# Side-chain replacements in a nanobody against bacteriohemerythrin

A phenylalanine lies on the helical surface of bacteriohemerythrin from Eubacteriales, its aromatic ring in the company of a methionine and many polar and charged side chains. This surface is our target, and the binder is a nanobody, a single antibody domain with the loops CDR1, CDR2 and CDR3. All structures and binding effects described here are computed, and none is measured.

Target sequence: METGNELIDSEHRMLFDAINQLLDACATGSGRTQITQTAQFLADYVDQHFSDEEKLQRENEYPHYKSHHTFHIKYKEMIRNLSNEFKHSEVTVQKVGELNRLVSILISHIKSEDKRLANYLKGQDV

Starting nanobody: QVQLVESGGGLVQAGGSLRLSCAASGSSLGIVSAGWYRQAPGKQRELVAAITSDGTTGYADSVKGRFTLSRDNAKNTVYLQMNSLKPEDTAVYYCNVLRGGAYWGQGTQVTVSS

Predicted starting complex, target first:
């Protein structure tokens, strides 16, 4: 999934690698520390990625900026809350299920909305 | 338990070079992906360079052509070669490593004097 922006594309690849590490940790029954650290990394990295993406959107007057910003705020709150739950309580099947749901939402957002942004930017460069 | 040891920072004159190292220990797993971030005073932390699981590298525009990220999986180490350094490169540099989990280094100061 390439947008043509090297920084954003690098961040997408890092996000997918982190997601895969987290899902593997959950599937193999890895210790609480590994799941918690990876969830915290994902929360922090998503925040950085959304900030960088929004800067690109503003610089290019992207017409769907407001809807992206709204999704970014809500998603950051959800993943940070879940990451904090992992820090303060036991890892449960229910929490892992919620984590998997949030990961699926992020992947869907990246594949659809970031592709739309990439297509917009290519039209700007024509 | 994985530990990251960052090194190679310091004070350098503009136009000079530094090589940052981030060595991961405590696991037999190789590095899957890695990144270098920096944070200057009063600024947000920003991604500088990344290498991902497929071996693809990416750089921020501000460092492209001057910085080179490399990975030595035999030593479980990632490097950031920083050439043609500018005062605006002054920051604390953090490594981030995916290796059976996700880990951040403690940061190393790079100061570029004019």
């Amino acid at each position: 999934m390439e947008t043509g922006n090297e920084l954003i594309d690098s961040e997408h690849r890092m996000l997918f690698d982190a997601i895969n590490q987290l899902l593997d940790a959950c599937a193999t029954g890895s210790g609480r520390t590994q799941i918690t650290q990876t969830a915290q990394f994902l929360a922090d990295y998503v925040d950085q990625h959304f900030s960088d993406e929004e800067k690109l959107q503003r610089e290019n007057e992207y017409p769907h900026y407001k809807s992206h910003h709204t999704f970014h705020i809500k998603y950051k709150e959800m993943i940070r809350n879940l990451s904090n739950e992992f820090k303060h309580s036991e890892v449960t099947v229910q929490k892992v299920g919620e984590l998997n749901r949030l990961v699926s939402i992020l992947i869907s957002h990246i594949k659809s909305e970031d592709k739309r942004l990439a297509n917009y930017l290519k039209g700007q460069d024509v | 338990q994985v530990q990251l040891v960052e090194s190679g920072g310091g004070l350098v004159q503009a136009g000079g070079s530094l090589r940052l190292s981030c060595a991961a220990s405590g696991s037999s797993l190789g590095i899957v992906s890695a990144g270098w971030y920096r944070q200057a005073p009063g600024k947000q932390r920003e991604l500088v360079a990344a290498i991902t699981s497929d071996g693809t590298t990416g750089y921020a525009d501000s460092v492209k052509g001057r910085f080179t990220l490399s990975r030595d999986n035999a030593k479980n180490t990632v490097y950031l070669q920083m050439n043609s350094l500018k005062p605006e490169d002054t920051a604390v540099y953090y490594c981030n490593v995916l290796r059976g989990g996700a880990y951040w280094g403690q940061g190393t100061q790079v100061t570029v004097s004019s």

Residues are numbered sequentially along each chain, without an antibody numbering scheme. In the starting model, the binder's CDR2 lies against target Arg13, Met14 and Asp17, and its CDR3 reaches target Gln21 and Phe41. Framework residues meet target Glu6, Tyr45 and Gln48. Each mutant is made from the running best, initially the starting nanobody, and compared with it. All replacements are in the binder.

## Ser33Gly

Ser33Gly is predicted to weaken binding. Ser33, in CDR1, only grazes target Met14 and Asp17, yet with glycine the model finds no reliable placement for the binder. So light a contact hardly explains the result, although glycine's extra backbone freedom may unsettle the loop. Serine stays.

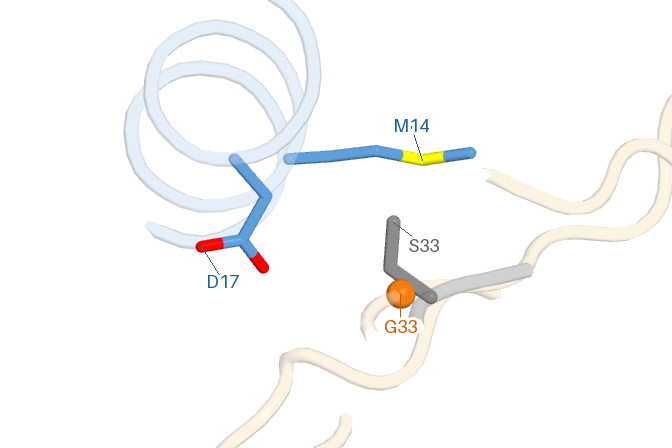
Ser33Gly beside target Met14 and Asp17, with the old side chain gray, the new one orange and target residues blue, as in all close-ups. These views use one predicted model apiece and draw its polar contacts as dashes; the discussion ignores those that don't recur across predictions.

## Ser33Lys/Asp54Glu

The complex bearing Ser33Lys/Asp54Glu is predicted to be looser than with the running best. Ser33 lies near target Met14 and Asp17, and Asp54, in CDR2, brushes target Arg13. Both new charges look complementary on paper, but the mutant does not dock convincingly. Either longer side chain could be at fault, and neither is kept.

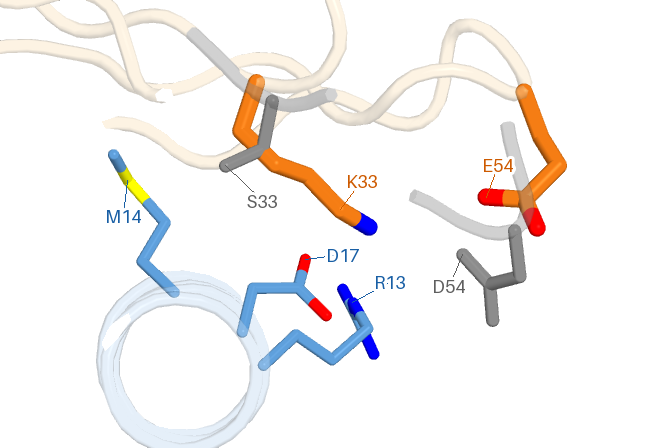
Ser33Lys/Asp54Glu with target Arg13, Met14 and Asp17.

## Ile51Leu/Arg99Lys

Ile51Leu/Arg99Lys is expected to improve binding. Position 51, in CDR2, has no lasting target contact with either side chain, and position 99, in CDR3, skims target Gln21 before and after. The contacts do not explain the gain or divide it between these conservative replacements. Both enter the running best.

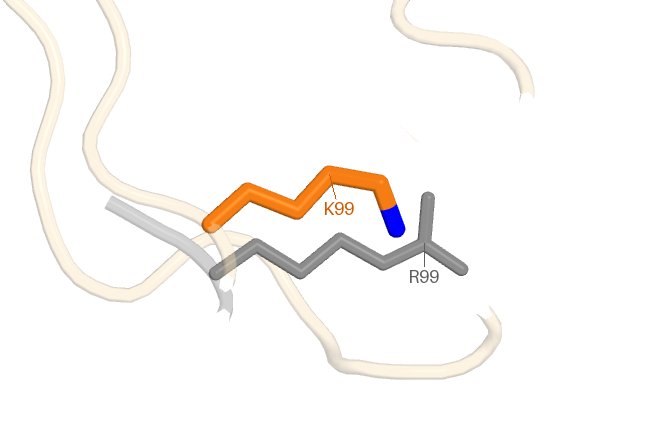
Arg99Lys, with no target residue near enough to be drawn.

## Tyr103Thr

Variant Tyr103Thr is predicted to be affinity-enhancing. The CDR3 tyrosine makes only glancing contact with target Gln37, and threonine lightly touches both Gln37 and Phe41. In the framework, binder Tyr37 gains packing on target Gln48, while binder Gln44 moves its hydrogen bond from target Ser51 to Asp52. Removing a bulky ring may let the binder settle more comfortably. Thr103 is carried forward.

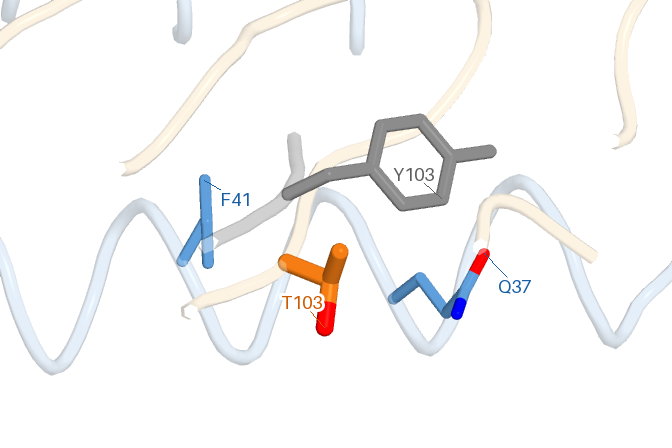
Tyr103Thr with target Gln37 and Phe41.

## Thr52Val

Thr52Val greatly weakens predicted binding. Thr52, in CDR2, packs against target Arg13 and Met14. Valine keeps the arginine contact but loses the methionine, as does nearby binder Ala50. Since valine has nearly the shape of threonine, with a methyl in place of the hydroxyl, the polar group probably matters here. Threonine stays.

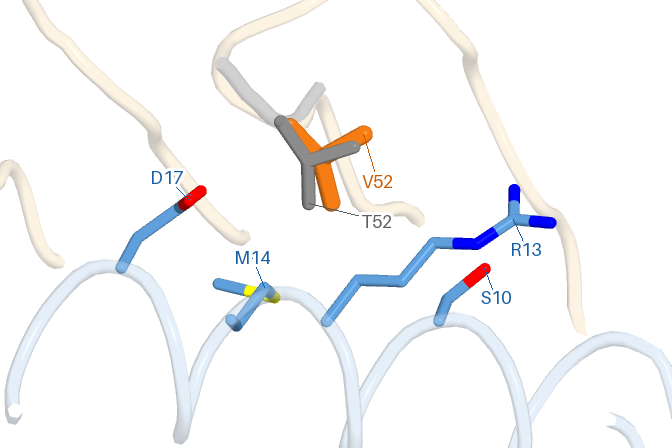
Thr52Val with target Ser10, Arg13, Met14 and Asp17.

## Gly58Thr

The modelled complex bearing Gly58Thr is likely much tighter than with the running best. Gly58, in CDR2, scarcely reaches target Glu6 and Ser10. Threonine packs on target Glu6, Leu7 and Ser10 and hydrogen-bonds to Arg13, apparently filling vacant space with a side chain that suits its partly polar surroundings.

The effect spreads. Binder Ser33 now packs on target Met14 and hydrogen-bonds to Asp17, and binder Tyr37 bonds to target Glu11. These gains seem to outweigh the loss of packing by binder Val32 and Ala50 and of a backbone hydrogen bond from binder Tyr59 to target Glu6. This mutant becomes the running best.

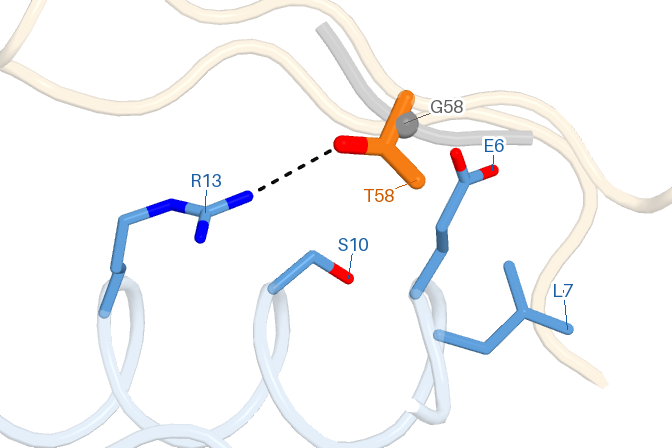
Gly58Thr with target Glu6, Leu7, Ser10 and Arg13.

## Thr56Asp/Leu98Phe

Thr56Asp/Leu98Phe is expected to weaken binding substantially. Thr56, in CDR2, rests on target Arg13, whereas aspartate makes no steady contact despite its favorable charge. Leu98, in CDR3, spans target Met14, Asp17, Ala18, Gln21 and Phe41, and phenylalanine retains all but Gln21. Binder Thr58 gains a hydrogen bond to target Ser10, but binder Thr52 loses one to Arg13. Support around the arginine is thus eroded, though neither replacement can be blamed alone. Both are dropped.

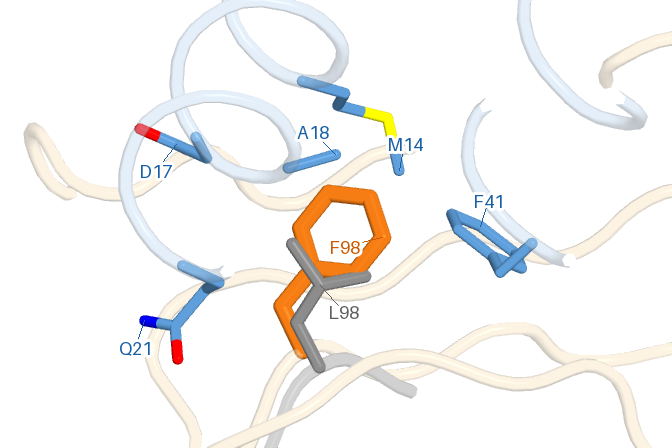
Leu98Phe with target Met14, Asp17, Ala18, Gln21 and Phe41.

## Ala102Phe

Variant Ala102Phe is predicted to be strongly affinity-lowering. Ala102, in CDR3, packs on target Thr38 and Phe41, and the ring extends this contact to Ala18. However, binder Ser33 loses its hold on target Asp17, and binder Leu98 leaves Met14. The larger side chain probably props the surfaces apart, so that a local gain costs contacts elsewhere. Alanine stays.

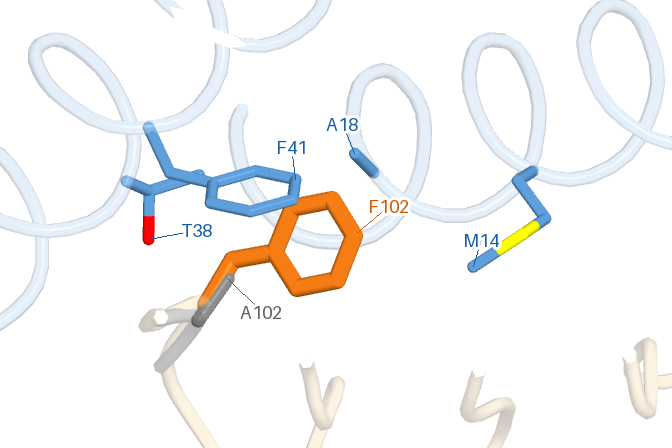
Ala102Phe with target Met14, Ala18, Thr38 and Phe41.

## Ser33Gly/Leu98Glu

Ser33Gly/Leu98Glu is predicted to weaken binding greatly. The mutant has no dependable docked arrangement. Glycine removes the hydroxyl that now bonds to target Asp17, while glutamate brings negative charge near that same aspartate and the nonpolar Met14 and Phe41. Either change could account for the loss, and neither is kept.

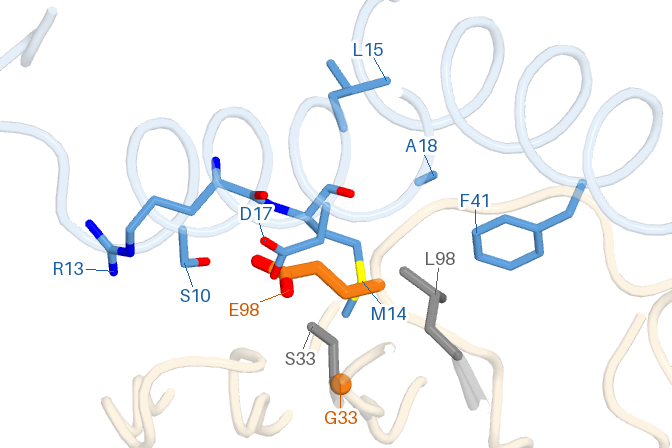
Ser33Gly/Leu98Glu laid onto the earlier design's pose, with target residues including Met14, Asp17, Ala18 and Phe41.

## Asp54His

The complex bearing Asp54His is predicted to be much looser than with the running best. By this stage, binder Asp54 forms a salt bridge with target Arg13. Histidine cannot supply the negative charge, and the model no longer places the binder with confidence. This single replacement suggests that the charge pair helps anchor CDR2, so aspartate is retained.

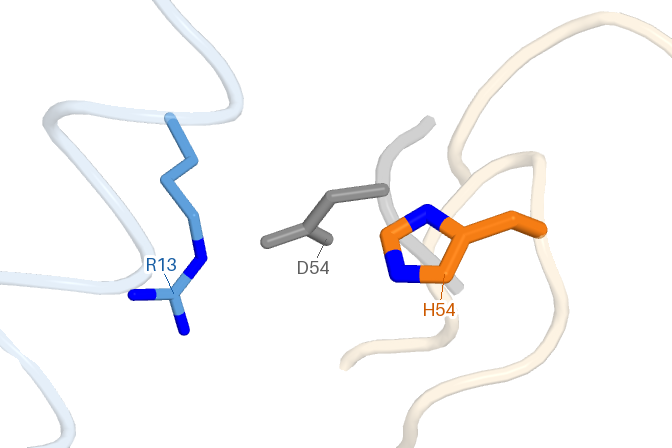
Asp54His laid onto the earlier design's pose, beside target Arg13.

## Gly101Ser

Gly101Ser is expected to leave binding about as it is. Gly101, in CDR3, lightly touches target Gln21, Gln34, Gln37 and Thr38. Serine packs on Gln34 and forms hydrogen bonds to Gln37 and, through its backbone, Gln21. Binder Ala102 also gains a backbone bond to target Thr38. Such bonds may merely substitute for bonds to water, giving little net benefit. The running best keeps glycine.

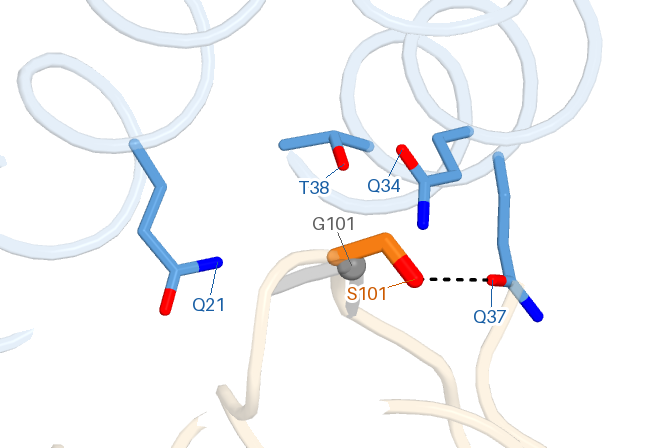
Gly101Ser with target Gln21, Gln34, Gln37 and Thr38.

## Ala34Glu/Ser53Pro

Variant Ala34Glu/Ser53Pro is predicted to be strongly affinity-lowering. Ala34, in CDR1, just reaches target Met14, and Ser53, in CDR2, bonds to target Asp17 through both backbone and side chain. Proline has neither an amide hydrogen nor a hydroxyl to donate, and glutamate adds bulk and charge beside the methionine. No credible complex emerges, for either or both reasons, and the pair is discarded.

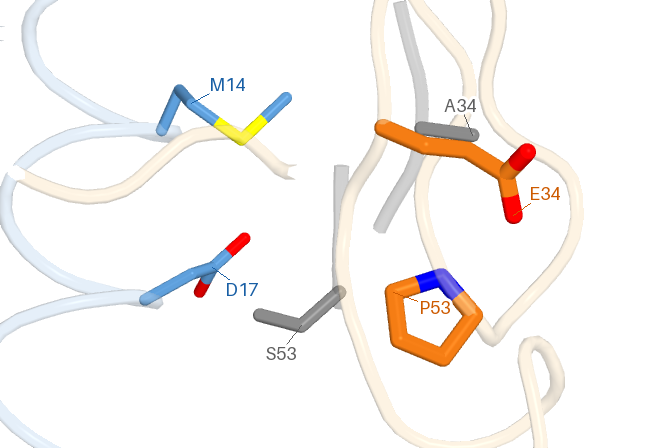
Ala34Glu/Ser53Pro laid onto the earlier design's pose, with target Met14 and Asp17.

## Ser33Arg/Thr58Leu

Ser33Arg/Thr58Leu sharply weakens predicted binding. Both original residues are small and carry hydroxyls, with Ser33 bonding to target Asp17 and Thr58 to target Arg13. Arginine may be too long for the first site, and leucine's side chain cannot hydrogen-bond at the second. The docking becomes uncertain, and the two effects cannot be separated. Neither replacement is kept.

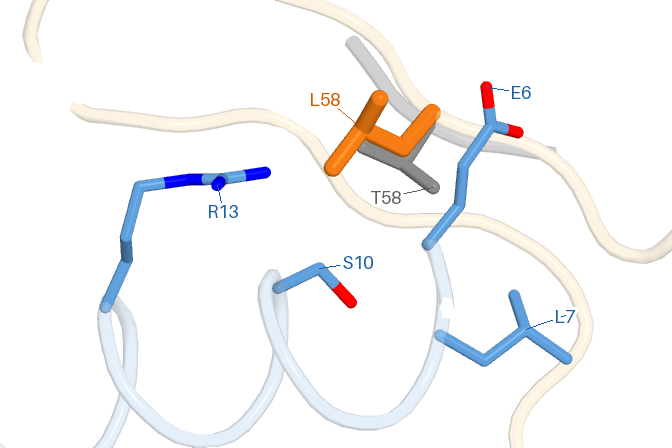
Thr58Leu laid onto the earlier design's pose, with target Glu6, Leu7, Ser10 and Arg13.

## Ala50Ile/Thr52Trp

The modelled complex bearing Ala50Ile/Thr52Trp is likely far looser than with the running best. In CDR2, Ala50 grazes target Ser10, and isoleucine adds only a light touch on Met14. Tryptophan extends the packing of position 52 from target Arg13 and Met14 to Asp17, but gives up threonine's hydrogen bond to the arginine.

The whole binder shifts, presumably to accommodate the added bulk. Binder Arg45 gains a salt bridge with target Glu11, among other new framework contacts, but the binder's N-terminus loses contacts with target Thr33 and Gln37, and binder Ser33 stops packing on Asp17. The running best is unchanged.

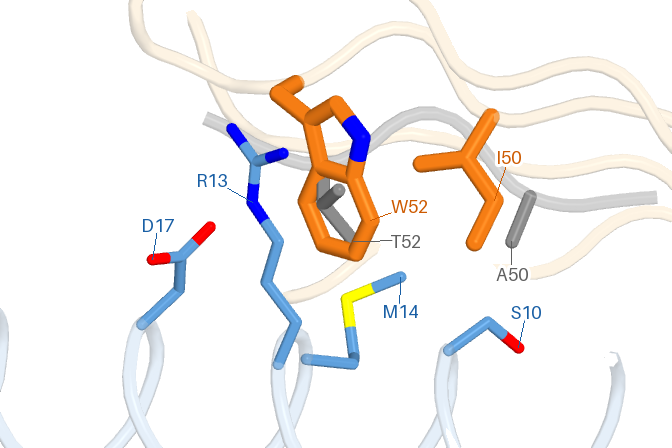
Ala50Ile/Thr52Trp with target Ser10, Arg13, Met14 and Asp17.

## Leu98Arg/Gly101Arg

Leu98Arg/Gly101Arg is expected to weaken binding severely. One arginine displaces the leucine lying against target Met14, Ala18 and Phe41, and the other takes the place of a glycine near target Gln37 and Thr38. The model finds no trustworthy fit. Crowding and the cost of burying charge are plausible causes, and both replacements are dropped.

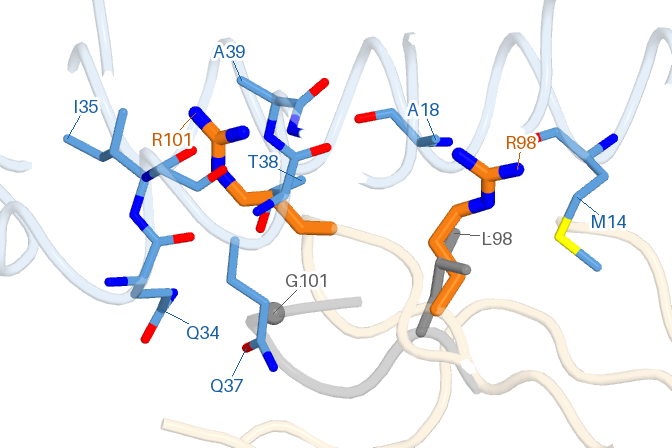
Leu98Arg/Gly101Arg laid onto the earlier design's pose, with target residues including Met14, Ala18, Gln34, Gln37 and Thr38.

## Ala102Asn

Variant Ala102Asn is predicted to be strongly affinity-lowering. With an amide replacing the methyl that meets target Thr38 and Phe41, the binder has no well-defined position. Asparagine and phenylalanine differ in polarity but both exceed alanine in size, which suggests that space is the main constraint. Alanine stays.

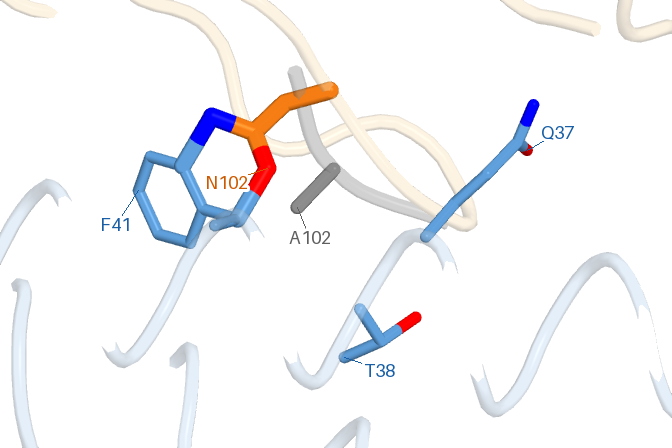
Ala102Asn with target Gln37, Thr38 and Phe41.

## Ser33Gly/Ala102Ile

Ser33Gly/Ala102Ile is predicted to weaken binding greatly. The mutant lacks the serine that bonds to target Asp17, carries a branched side chain where alanine meets target Thr38 and Phe41, and cannot be docked reliably. This agrees with limited room at position 102, but Ser33Gly was unfavorable alone, so isoleucine's share is unknown. Neither is kept.

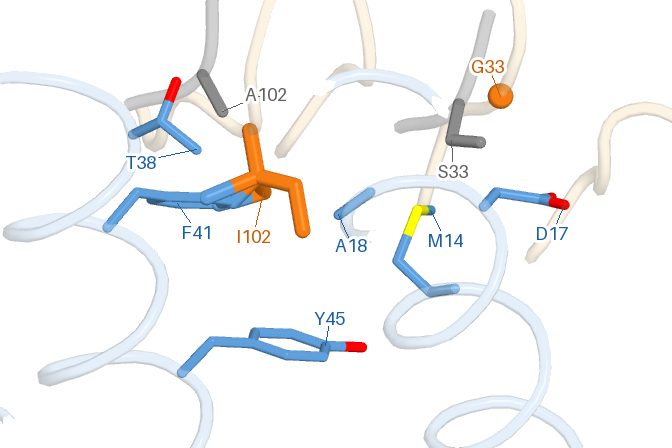
Ser33Gly/Ala102Ile with target residues including Met14, Asp17, Thr38 and Phe41.

## Ala34Leu

The complex bearing Ala34Leu is predicted to be much looser than with the running best. Ala34 only brushes target Met14, and leucine might seem a natural partner for methionine, yet no convincing arrangement results. As with glutamate, there may simply be too little room, either at the interface or within the nanobody. Alanine is retained.

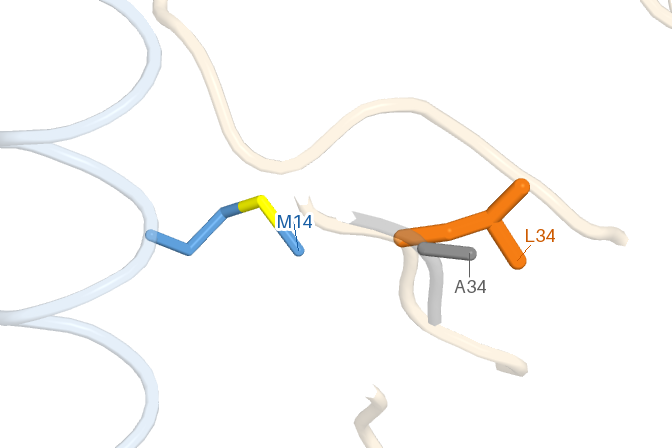
Ala34Leu laid onto the earlier design's pose, beside target Met14.

## Asn96Leu/Leu98Met

Asn96Leu/Leu98Met is expected to improve binding. In CDR3, Asn96 packs on target Phe41, while leucine reaches both Phe41 and Met14. Methionine at 98 preserves the contacts with target Met14, Asp17, Ala18, Gln21 and Phe41. Binder Val32 gains packing on target Gln21, although binder Ser33 loses Met14 and binder Ala102 loses Thr38. Better nonpolar coverage of the target's methionine and phenylalanine is a plausible explanation, but the credit belongs to the pair. Both are carried forward.

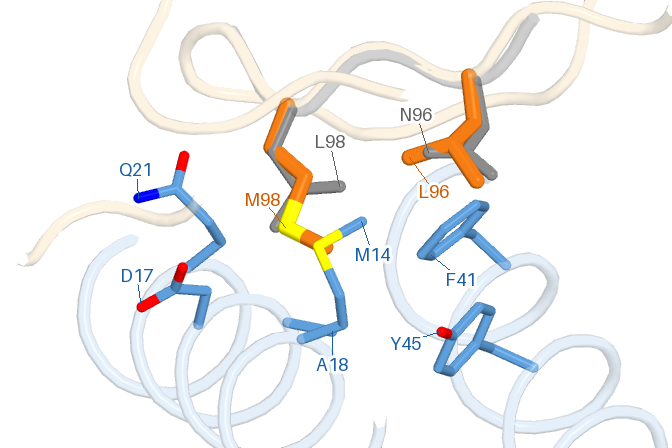
Asn96Leu/Leu98Met with target Met14, Asp17, Ala18, Gln21, Phe41 and Tyr45.

## The resulting nanobody

The best design overall is Ile51Leu/Gly58Thr/Asn96Leu/Leu98Met/Arg99Lys/Tyr103Thr. Its interface is modelled with confidence, and it is predicted to bind far better than the starting nanobody.

Final sequence: QVQLVESGGGLVQAGGSLRLSCAASGSSLGIVSAGWYRQAPGKQRELVAALTSDGTTTYADSVKGRFTLSRDNAKNTVYLQMNSLKPEDTAVYYCLVMKGGATWGQGTQVTVSS

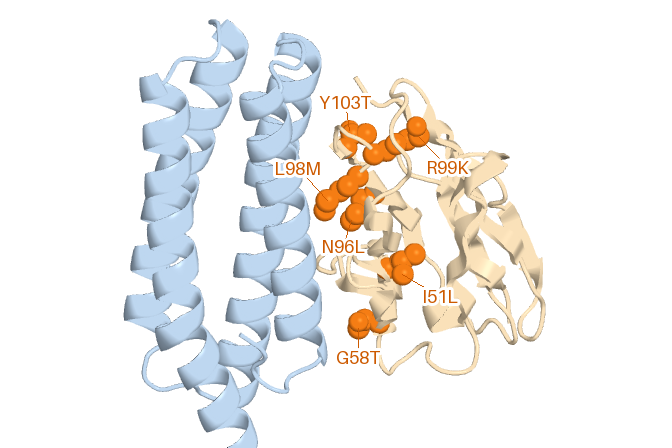
The whole final complex, with the target pale blue, the binder pale orange and side chains that differ from the start shown as orange spheres.

## What the target asks of a binder

The predictions favor nonpolar side chains over target Met14 and Phe41, supplied by binder Leu96 and Met98, with a small Ala102 beside the ring. At target Arg13 and Asp17 they favor compact polar residues. Binder Thr52 and Thr58 hydrogen-bond to the arginine, Thr56 packs on it and Asp54 pairs with its charge, while Ser33 and Ser53 bond to the aspartate. Near target Gln37, threonine is preferred to tyrosine at binder position 103.

The framework completes the modelled interface through contacts never tested by replacement. Binder Tyr37 and Trp104 meet target Tyr45, binder Arg45 bonds to target Gln48, and binder Lys64 pairs with target Glu6.

The predictions argue against enlarging binder Ala34 or Ala102 and against removing the hydroxyls at 33 and 52 or the charge at 54. Charge at 98 and proline at 53 also look unfavorable, though they appear only in double mutants. Added contacts do not guarantee a predicted gain, and extra bulk is best placed where there appears to be room, as at position 58, with the hydrogen bonds to target Arg13 and Asp17 left intact.